Target, a bacterial UPF0033 domain-containing protein: MLLIYLYVKFYFDKVEFTIPSGLLALIRRVDKETGMADIKPDKVLDVRGLKCPMPLVKVRQSLRNMHSGEVLEIVADDITTKSTFAAYLKHSGDELLELDEAGEEIRYYIRKK

Starting binder, a nanobody (VHH): QVQLVESGGGLVQAGGSLRLSCAASERADSIFVMGWFRQAPGKEREFVAAIYFKIDVTDYADSVKGRFTISRDNNKNTISLQMNSLKPEDTAVYYCAAILEDDDEDDDDELRHWGQGTQVTVSS

This is the structural model for those sequences.
């Protein structure tokens, strides 16, 4: 999904490359449905500046202290959290709602199962 | 109450290899993560490698990727760090560290359990 956005934003002049209007509409619908600005977290955890393993340790601890259905927003700056958080969520069953990258920051929105 | 015992440090020439081991006094199913940190004189302690026991994920500092490998012994509370292609800048005291499943980490950003450290010296 993010790669589709980057593709559209870094516009190509090539005449031979076209996006069917139906696909473009689907891309726009997915963007709106991922509405990252509309997710209201119940708790915010800042793990920027922390080194492995502390980001995942703190995420695990926060989720254990939350109720089912609550949303945790995590602000990270370590790219390795993408893989370690994904593996942990697969194990824990908690749901990744959204992942947003802006500059050097990565924001995760996780729903406690 | 958990004890971590490192071994395998020593003196080696640049380009050489060493294997570190760390044995924990706790059962494997009580461990969330174990790993290695190092501290050179006059520098802050830095992360080297970690292995998450429950999810079988390993993670490495950029400076050691491709040269160091962390592993755990099956059915044992022991981790190893295979260090290949060693450089003088790898010279440090290497510490084993752990976080247990029942550890409470709400009040600090530090790992709870540390070994005494083992010296690794890489000569040119």
């Amino acid at each position: 999904m993010l790669l589709i956005y980057l593709y559209v934003k870094f516009y190509f002049d090539k005449v031979e490359f076209t996006i069917p209007s139906g696909l473009l509409a689907l891309i726009r619908r997915v963007d709106k449905e991922t509405g990252m600005a509309d997710i209201k977290p119940d708790k915010v955890l800042d793990v920027r500046g922390l080194k492995c393993p502390m980001p995942l340790v703190k995420v695990r601890q926060s989720l254990r202290n939350m109720h089912s259905g609550e949303v945790l927003e995590i602000v990270a700056d370590d790219i390795t959290t993408k893989s370690t958080f994904a593996a942990y969520l697969k194990h824990s069953g908690d749901e990744l709602l959204e992942l947003d990258e802006a500059g050097e920051e990565i924001r995760y929105y996780i729903r406690k199962k | 109450q958990v004890q971590l015992v490192e071994s395998g440090g020593g003196l080696v020439q640049a380009g050489g290899s060493l294997r570190l081991s760390c044995a924990a006094s706790e059962r494997a199913d009580s461990i969330f993560v174990m790993g290695w940190f190092r501290q050179a004189p006059g520098k802050e302690r830095e992360f080297v490698a970690a292995i998450y026991f429950k999810i079988d994920v390993t993670d490495y500092a950029d400076s050691v990727k491709g040269r160091f490998t962390i592993s755990r012994d099956n059915n044992k509370n022991t981790i190893s760090l295979q260090m290949n292609s060693l450089k003088p800048e790898d010279t440090a005291v290497y510490y084993c560290a752990a976080i247990l499943e029942d550890d409470d980490e709400d009040d600090d950003d530090e790992l709870r359990h540390w070994g005494q450290g083992t010296q690794v010296t890489v000569s040119s």

The site is largely helical. It includes a mostly nonpolar patch (target Leu50, Cys52, Pro53, Leu56, Val57), a basic, polar stretch (Lys58, Arg60, Gln61, Arg64) and a further helical surface (Thr84, Ala87, Tyr88, His91). Numbering is sequential along each chain and follows no antibody scheme. All structures and outcomes here are computed predictions, unverified by experiment.

## Variant 1

Could p.Glu110Asp give the binder a tighter hold on the target?

Prediction: No, the hold stays similar. CDR3's Glu110 only grazes target Met54, and the shorter Asp makes no lasting contact, so little seems to be at stake. The starting design stays.

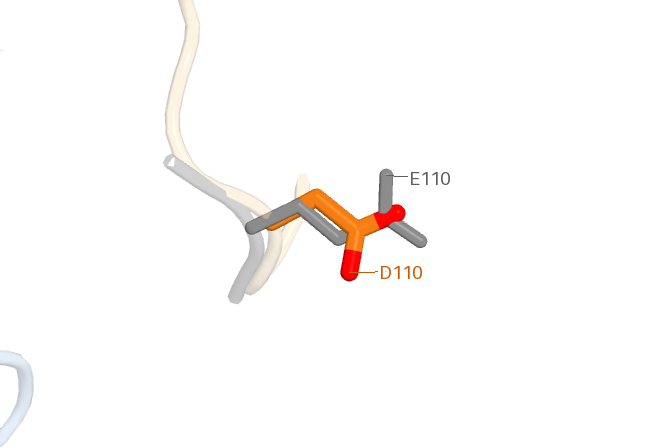
Close-up of p.Glu110Asp, with the old side chain gray and the new one orange; target residues, blue in these views, are too distant to appear here. Dashes in these pictures mark polar contacts in a single prediction; some don't hold up in repeat predictions, and the text doesn't count them.

## Variant 2

Does combining p.Glu101Asp, p.Glu105Asp and p.Asp108Asn in CDR3 improve binding?

Prediction: Yes, an improvement. Binder Asp101 keeps the salt bridge to target Arg60 and backbone hydrogen bonds with Arg60 and Arg64. Position 105 gives up close contact with target Val57 and Gln61, while Asn108 gains a backbone hydrogen bond with target Lys58. That bond may help, but no replacement is isolated. All three carry forward.

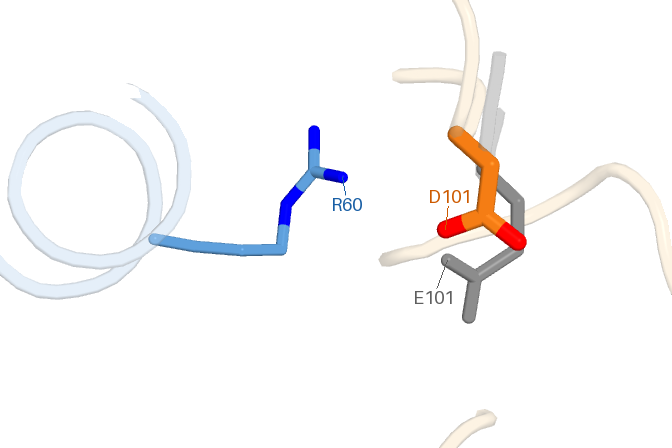
Close-up of p.Glu101Asp with target Arg60.

## Variant 3

How does the p.Asp103Ser, p.Asp107Arg variant bind compared with the best design so far?

Prediction: It binds more weakly. Both CDR3 aspartates only brush the target, yet binder residues 106 and 108 lose their backbone hydrogen bonds with target Lys58. Removing two acids and adding a positive charge may unsettle the loop beside this basic stretch.

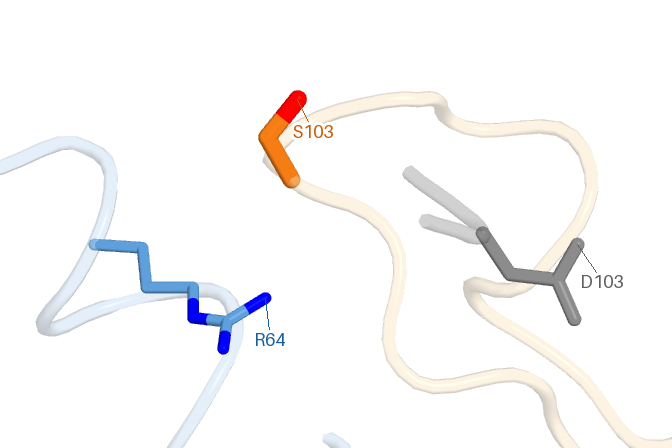
Close-up of p.Asp103Ser with target Arg64, the old binder laid onto the new pose.

## Variant 4

Could p.Tyr52Ile with p.Asp109Asn tighten the hold?

Prediction: No, a far looser hold, with no reliable placement on the target. Beforehand, CDR2's Tyr52 rests against target Pro53 and Leu56, and CDR3's Asp109 forms a salt bridge with target Lys58. Losing the ring, the charge or both could be responsible.

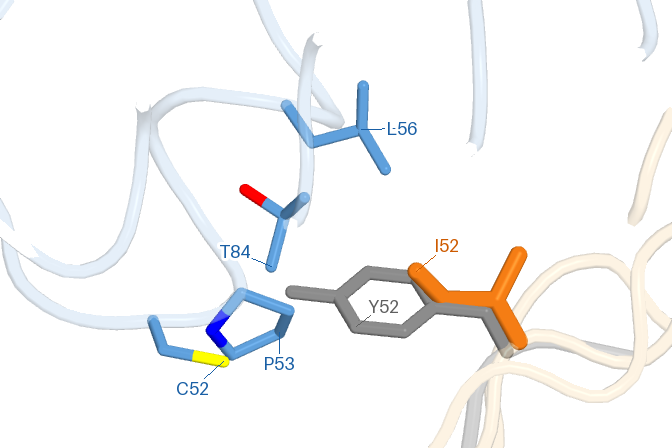
Close-up of p.Tyr52Ile with target Cys52, Pro53, Leu56 and Thr84.

## Variant 5

Does p.Asp106Gly represent an improvement in binding?

Prediction: No, binding is neither better nor worse. This CDR3 residue keeps its backbone hydrogen bond with target Lys58 as glycine, suggesting that the side chain is dispensable. The replacement is not kept.

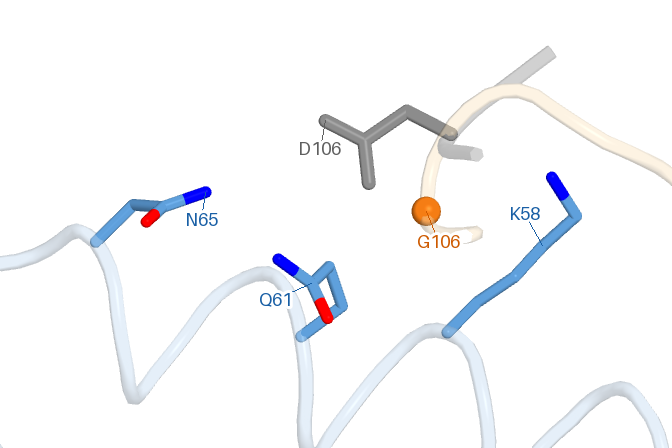
Close-up of p.Asp106Gly with target Lys58, Gln61 and Asn65.

## Variant 6

How does p.Asp59Asn bind compared with the best design so far?

Prediction: It binds more tightly. Both residues at this CDR2 position lie against target Cys52, so the contacts alone do not explain the gain. A neutral amide may be easier to bury there than a charged carboxylate. Asn59 carries forward.

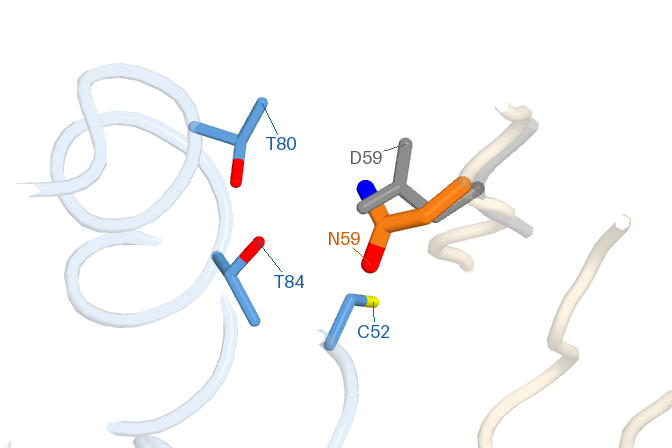
Close-up of p.Asp59Asn with target Cys52, Thr80 and Thr84.

## Variant 7

Could p.Asp101Glu strengthen the binder's grip?

Prediction: No, the grip stays similar. Either acid bridges to target Arg60 and keeps the backbone hydrogen bonds with Arg60 and Arg64. This suggests that Variant 2 owes its gain to position 105, 108 or both. Binder Asp101 stays.

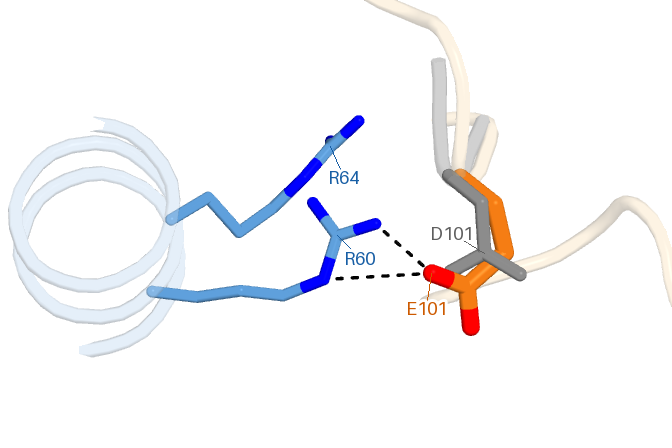
Close-up of p.Asp101Glu with target Arg60 and Arg64.

## Variant 8

Do p.Asn59Asp, p.Asp105Asn and p.Asp109Asn together improve binding?

Prediction: No, a regression. Binder Asn105 adds contacts with target Val57 and Gln61, but Asn109 trades the salt bridge to target Lys58 for an ordinary hydrogen bond. Restoring binder Asp59 also undoes Variant 6, so the lost charges cannot be singled out.

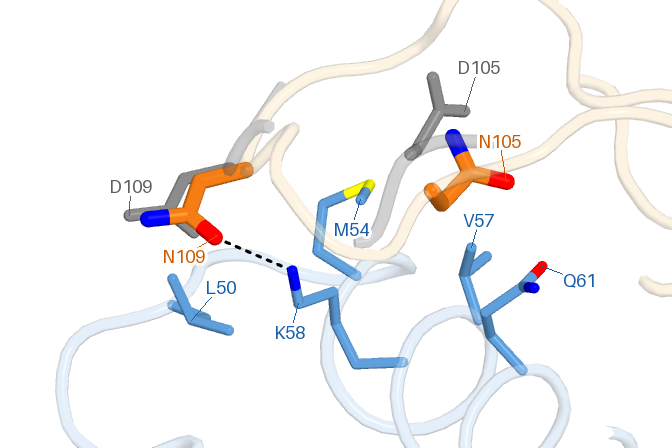
Close-up of p.Asp109Asn and p.Asp105Asn with target Leu50, Met54, Val57, Lys58 and Gln61.

## Variant 9

How does the p.Ile55Asn, p.Asn59Thr variant compare with the best design so far?

Prediction: It binds far more weakly, and its position is uncertain. CDR2's Ile55 ordinarily nestles against target Ala87, Tyr88 and His91, a surface that polar Asn probably suits poorly. Binder Thr59, replacing a contact with target Cys52, may share the blame.

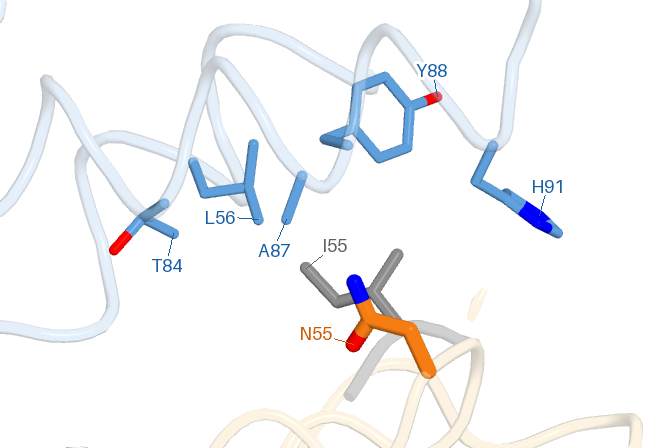
Close-up of p.Ile55Asn with target Ala87, Tyr88 and His91, the variant laid onto the earlier pose.

## Variant 10

Could p.Phe32His with p.Tyr52Val give a tighter hold?

Prediction: No, a far looser one, without a dependable bound structure. CDR1's Phe32 covers target Leu56, Val57, Arg60 and Tyr88, while binder Tyr52 covers target Pro53, Leu56 and Thr84. Polar His and small Val probably cannot replace that broad nonpolar contact, though their effects are not separated.

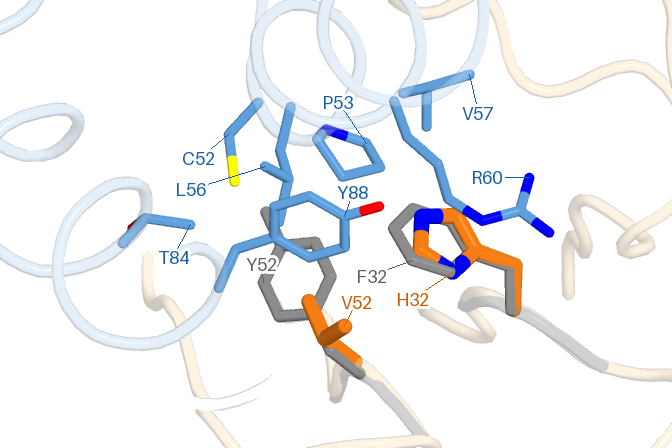
Close-up of p.Phe32His and p.Tyr52Val with target Pro53, Leu56, Val57 and Tyr88, the variant laid onto the earlier pose.

## Variant 11

Does the p.Ile55Thr, p.Val57Asn, p.Asp102Gln variant bind better?

Prediction: No, a large regression. Binder Thr55 loses contact with target Tyr88, and Gln102 loses a faint touch on target Arg64. Binder Asn57 and Asn59 gain hydrogen bonds to target Thr84, while Asn108 loses its bond with target Lys58. The new polar contacts apparently fail to compensate.

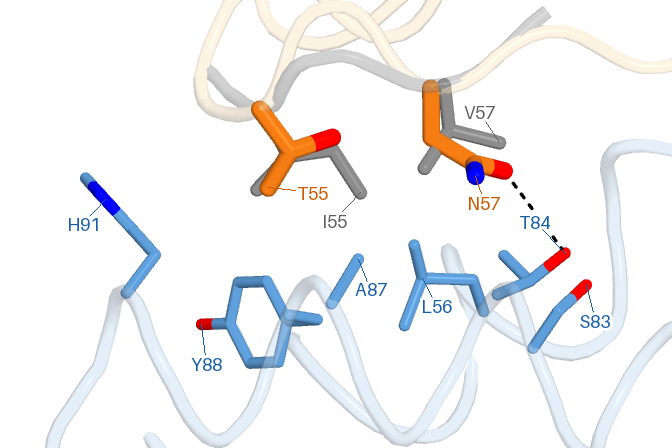
Close-up of p.Ile55Thr and p.Val57Asn with target Thr84, Ala87, Tyr88 and His91.

## Variant 12

How does p.Ile55Val with p.Asp106Leu compare with the best design so far?

Prediction: It binds more weakly. Binder Val55 still reaches target Ala87, Tyr88 and His91, but may fill the space less well. Binder Leu106 adds contact with target Gln61, while Asn108 loses its bond with target Lys58, so either replacement could be costly.

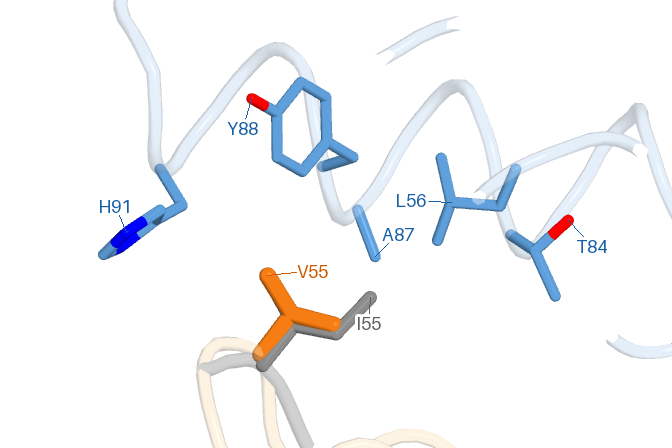
Close-up of p.Ile55Val with target Ala87, Tyr88 and His91.

## Variant 13

Could p.Asp106Thr tighten the hold?

Prediction: No, the hold stays similar. Binder Thr106 loses the backbone hydrogen bond with target Lys58, so even that bond appears expendable. Asp106 stays.

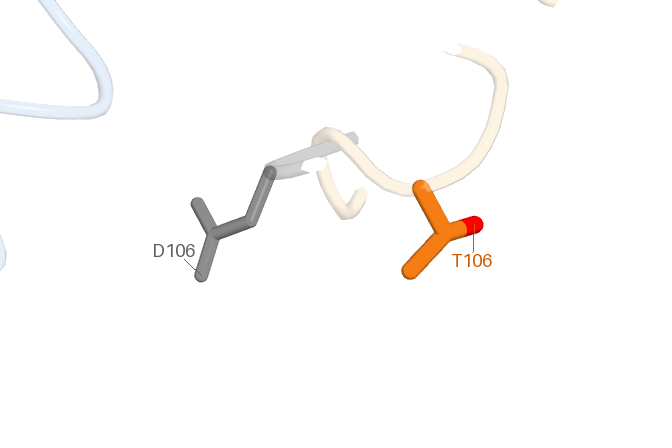
Close-up of p.Asp106Thr, the old binder laid onto the new pose, with no target residue near enough to draw.

## Variant 14

Does p.Ile55Leu with p.Asp106Glu represent an improvement?

Prediction: No, binding is about the same. Binder Leu55 matches isoleucine's size and nonpolar character and keeps its target partners. Binder Glu106 adds a salt bridge to target Lys43 and hydrogen bonds to Ser62 and Asn65, without net benefit, perhaps because exposed polar contacts compete with water. Neither is kept.

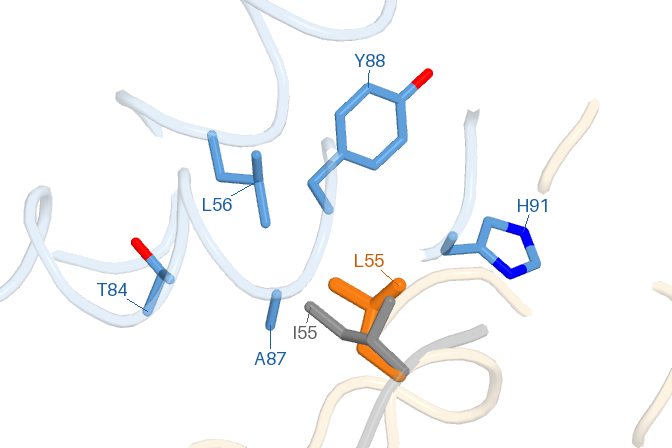
Close-up of p.Ile55Leu with target Ala87, Tyr88 and His91.

## Variant 15

How does the p.Asp107Gly, p.Glu110Asp variant compare with the best design so far?

Prediction: It binds more tightly. The two positions still only skim target Lys58 and Met54, but their neighbors gain. Binder Asp103 makes a backbone hydrogen bond with target Gln61, Asp104 a salt bridge with Arg64, and Asp105 close contact with Lys58. Since p.Glu110Asp alone changed little in the starting design, glycine's flexibility may be letting CDR3 settle against the helix. Both carry forward.

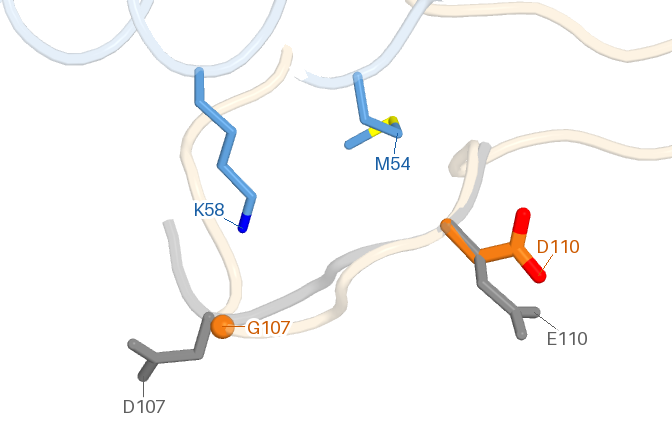
Close-up of p.Asp107Gly and p.Glu110Asp with target Met54 and Lys58.

## Variant 16

Could p.Phe32Tyr give a firmer hold?

Prediction: No, a looser hold. Binder Tyr32 keeps target Val57 and Arg60 but loses Leu56 and Tyr88, and binder Lys54 no longer leans on target His91. The added hydroxyl probably fits poorly in this snug, largely nonpolar spot.

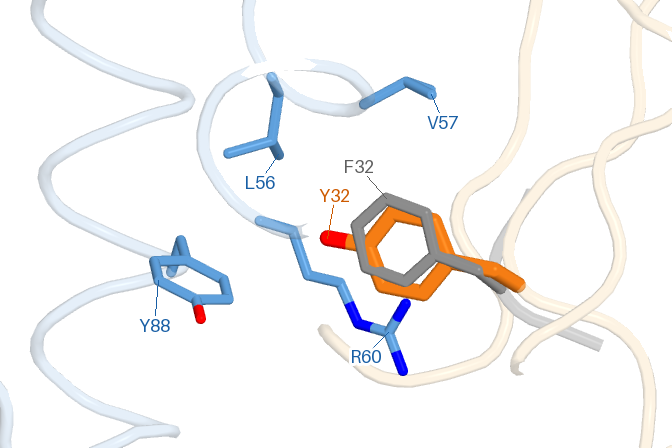
Close-up of p.Phe32Tyr with target Leu56, Val57, Arg60 and Tyr88.

## Variant 17

Does p.Tyr52Lys with p.Ile55Val improve binding?

Prediction: No, a large regression, with no trustworthy pose. Binder Lys52 would put a charge where the ring meets target Pro53 and Leu56. Val55 also appears in the milder setback of Variant 12, which points toward Lys52 without isolating it.

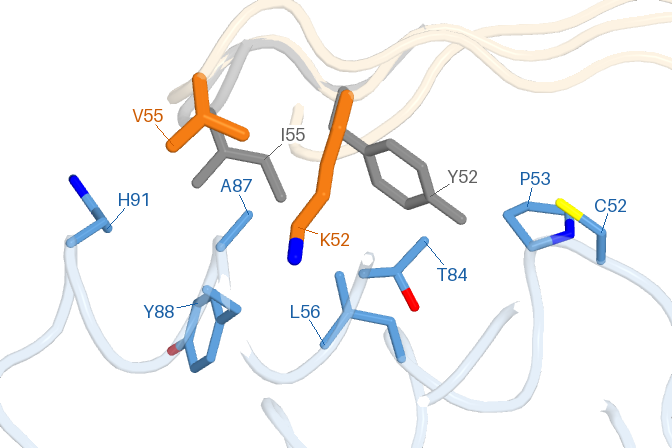
Close-up of p.Ile55Val and p.Tyr52Lys with target Pro53, Leu56, Tyr88 and His91, the variant laid onto the earlier pose.

## The resulting design

The overall best is Variant 15: QVQLVESGGGLVQAGGSLRLSCAASERADSIFVMGWFRQAPGKEREFVAAIYFKIDVTNYADSVKGRFTISRDNNKNTISLQMNSLKPEDTAVYYCAAILDDDDDDGNDDLRHWGQGTQVTVSS

It carries p.Asp59Asn, p.Glu101Asp, p.Glu105Asp, p.Asp107Gly, p.Asp108Asn and p.Glu110Asp. It is predicted to bind far better than the starting design, with a confidently modelled interface.

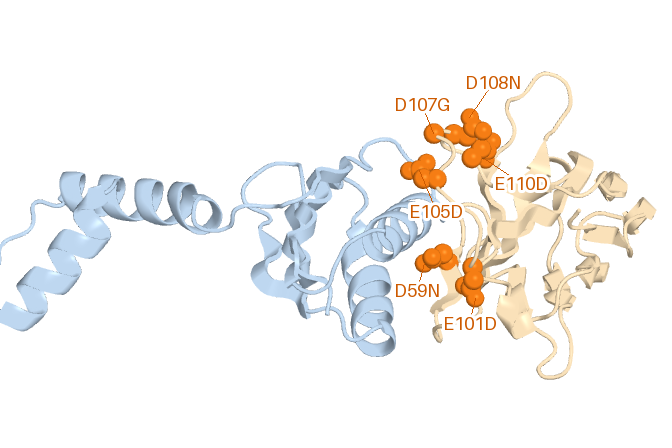
The whole final complex, with the target pale blue, the binder pale orange and side chains that differ from the start as orange spheres.

## What this target wants

The predictions favor a nonpolar core: binder Phe32 over target Leu56, Val57 and Tyr88, binder Tyr52 against target Pro53 and Leu56, and binder Ile55, or possibly Leu, against target Ala87, Tyr88 and His91. Beside target Cys52, they prefer Asn to Asp at binder position 59.

Along the basic helix, they favor an acidic CDR3, with Asp or Glu at 101 for target Arg60, Asp104 for Arg64, and Asp105 and Asp109 for Lys58. The best design also has Gly107 and Asn108, which may help seat the loop, while binder position 106 tolerates several side chains.

The predictions argue against a hydroxyl on binder Phe32. From combined replacements, they also warn against removing the ring at binder position 52, putting smaller or polar residues at 55, and swapping acid for base at 107. Extra hydrogen bonds alone do not ensure better predicted binding.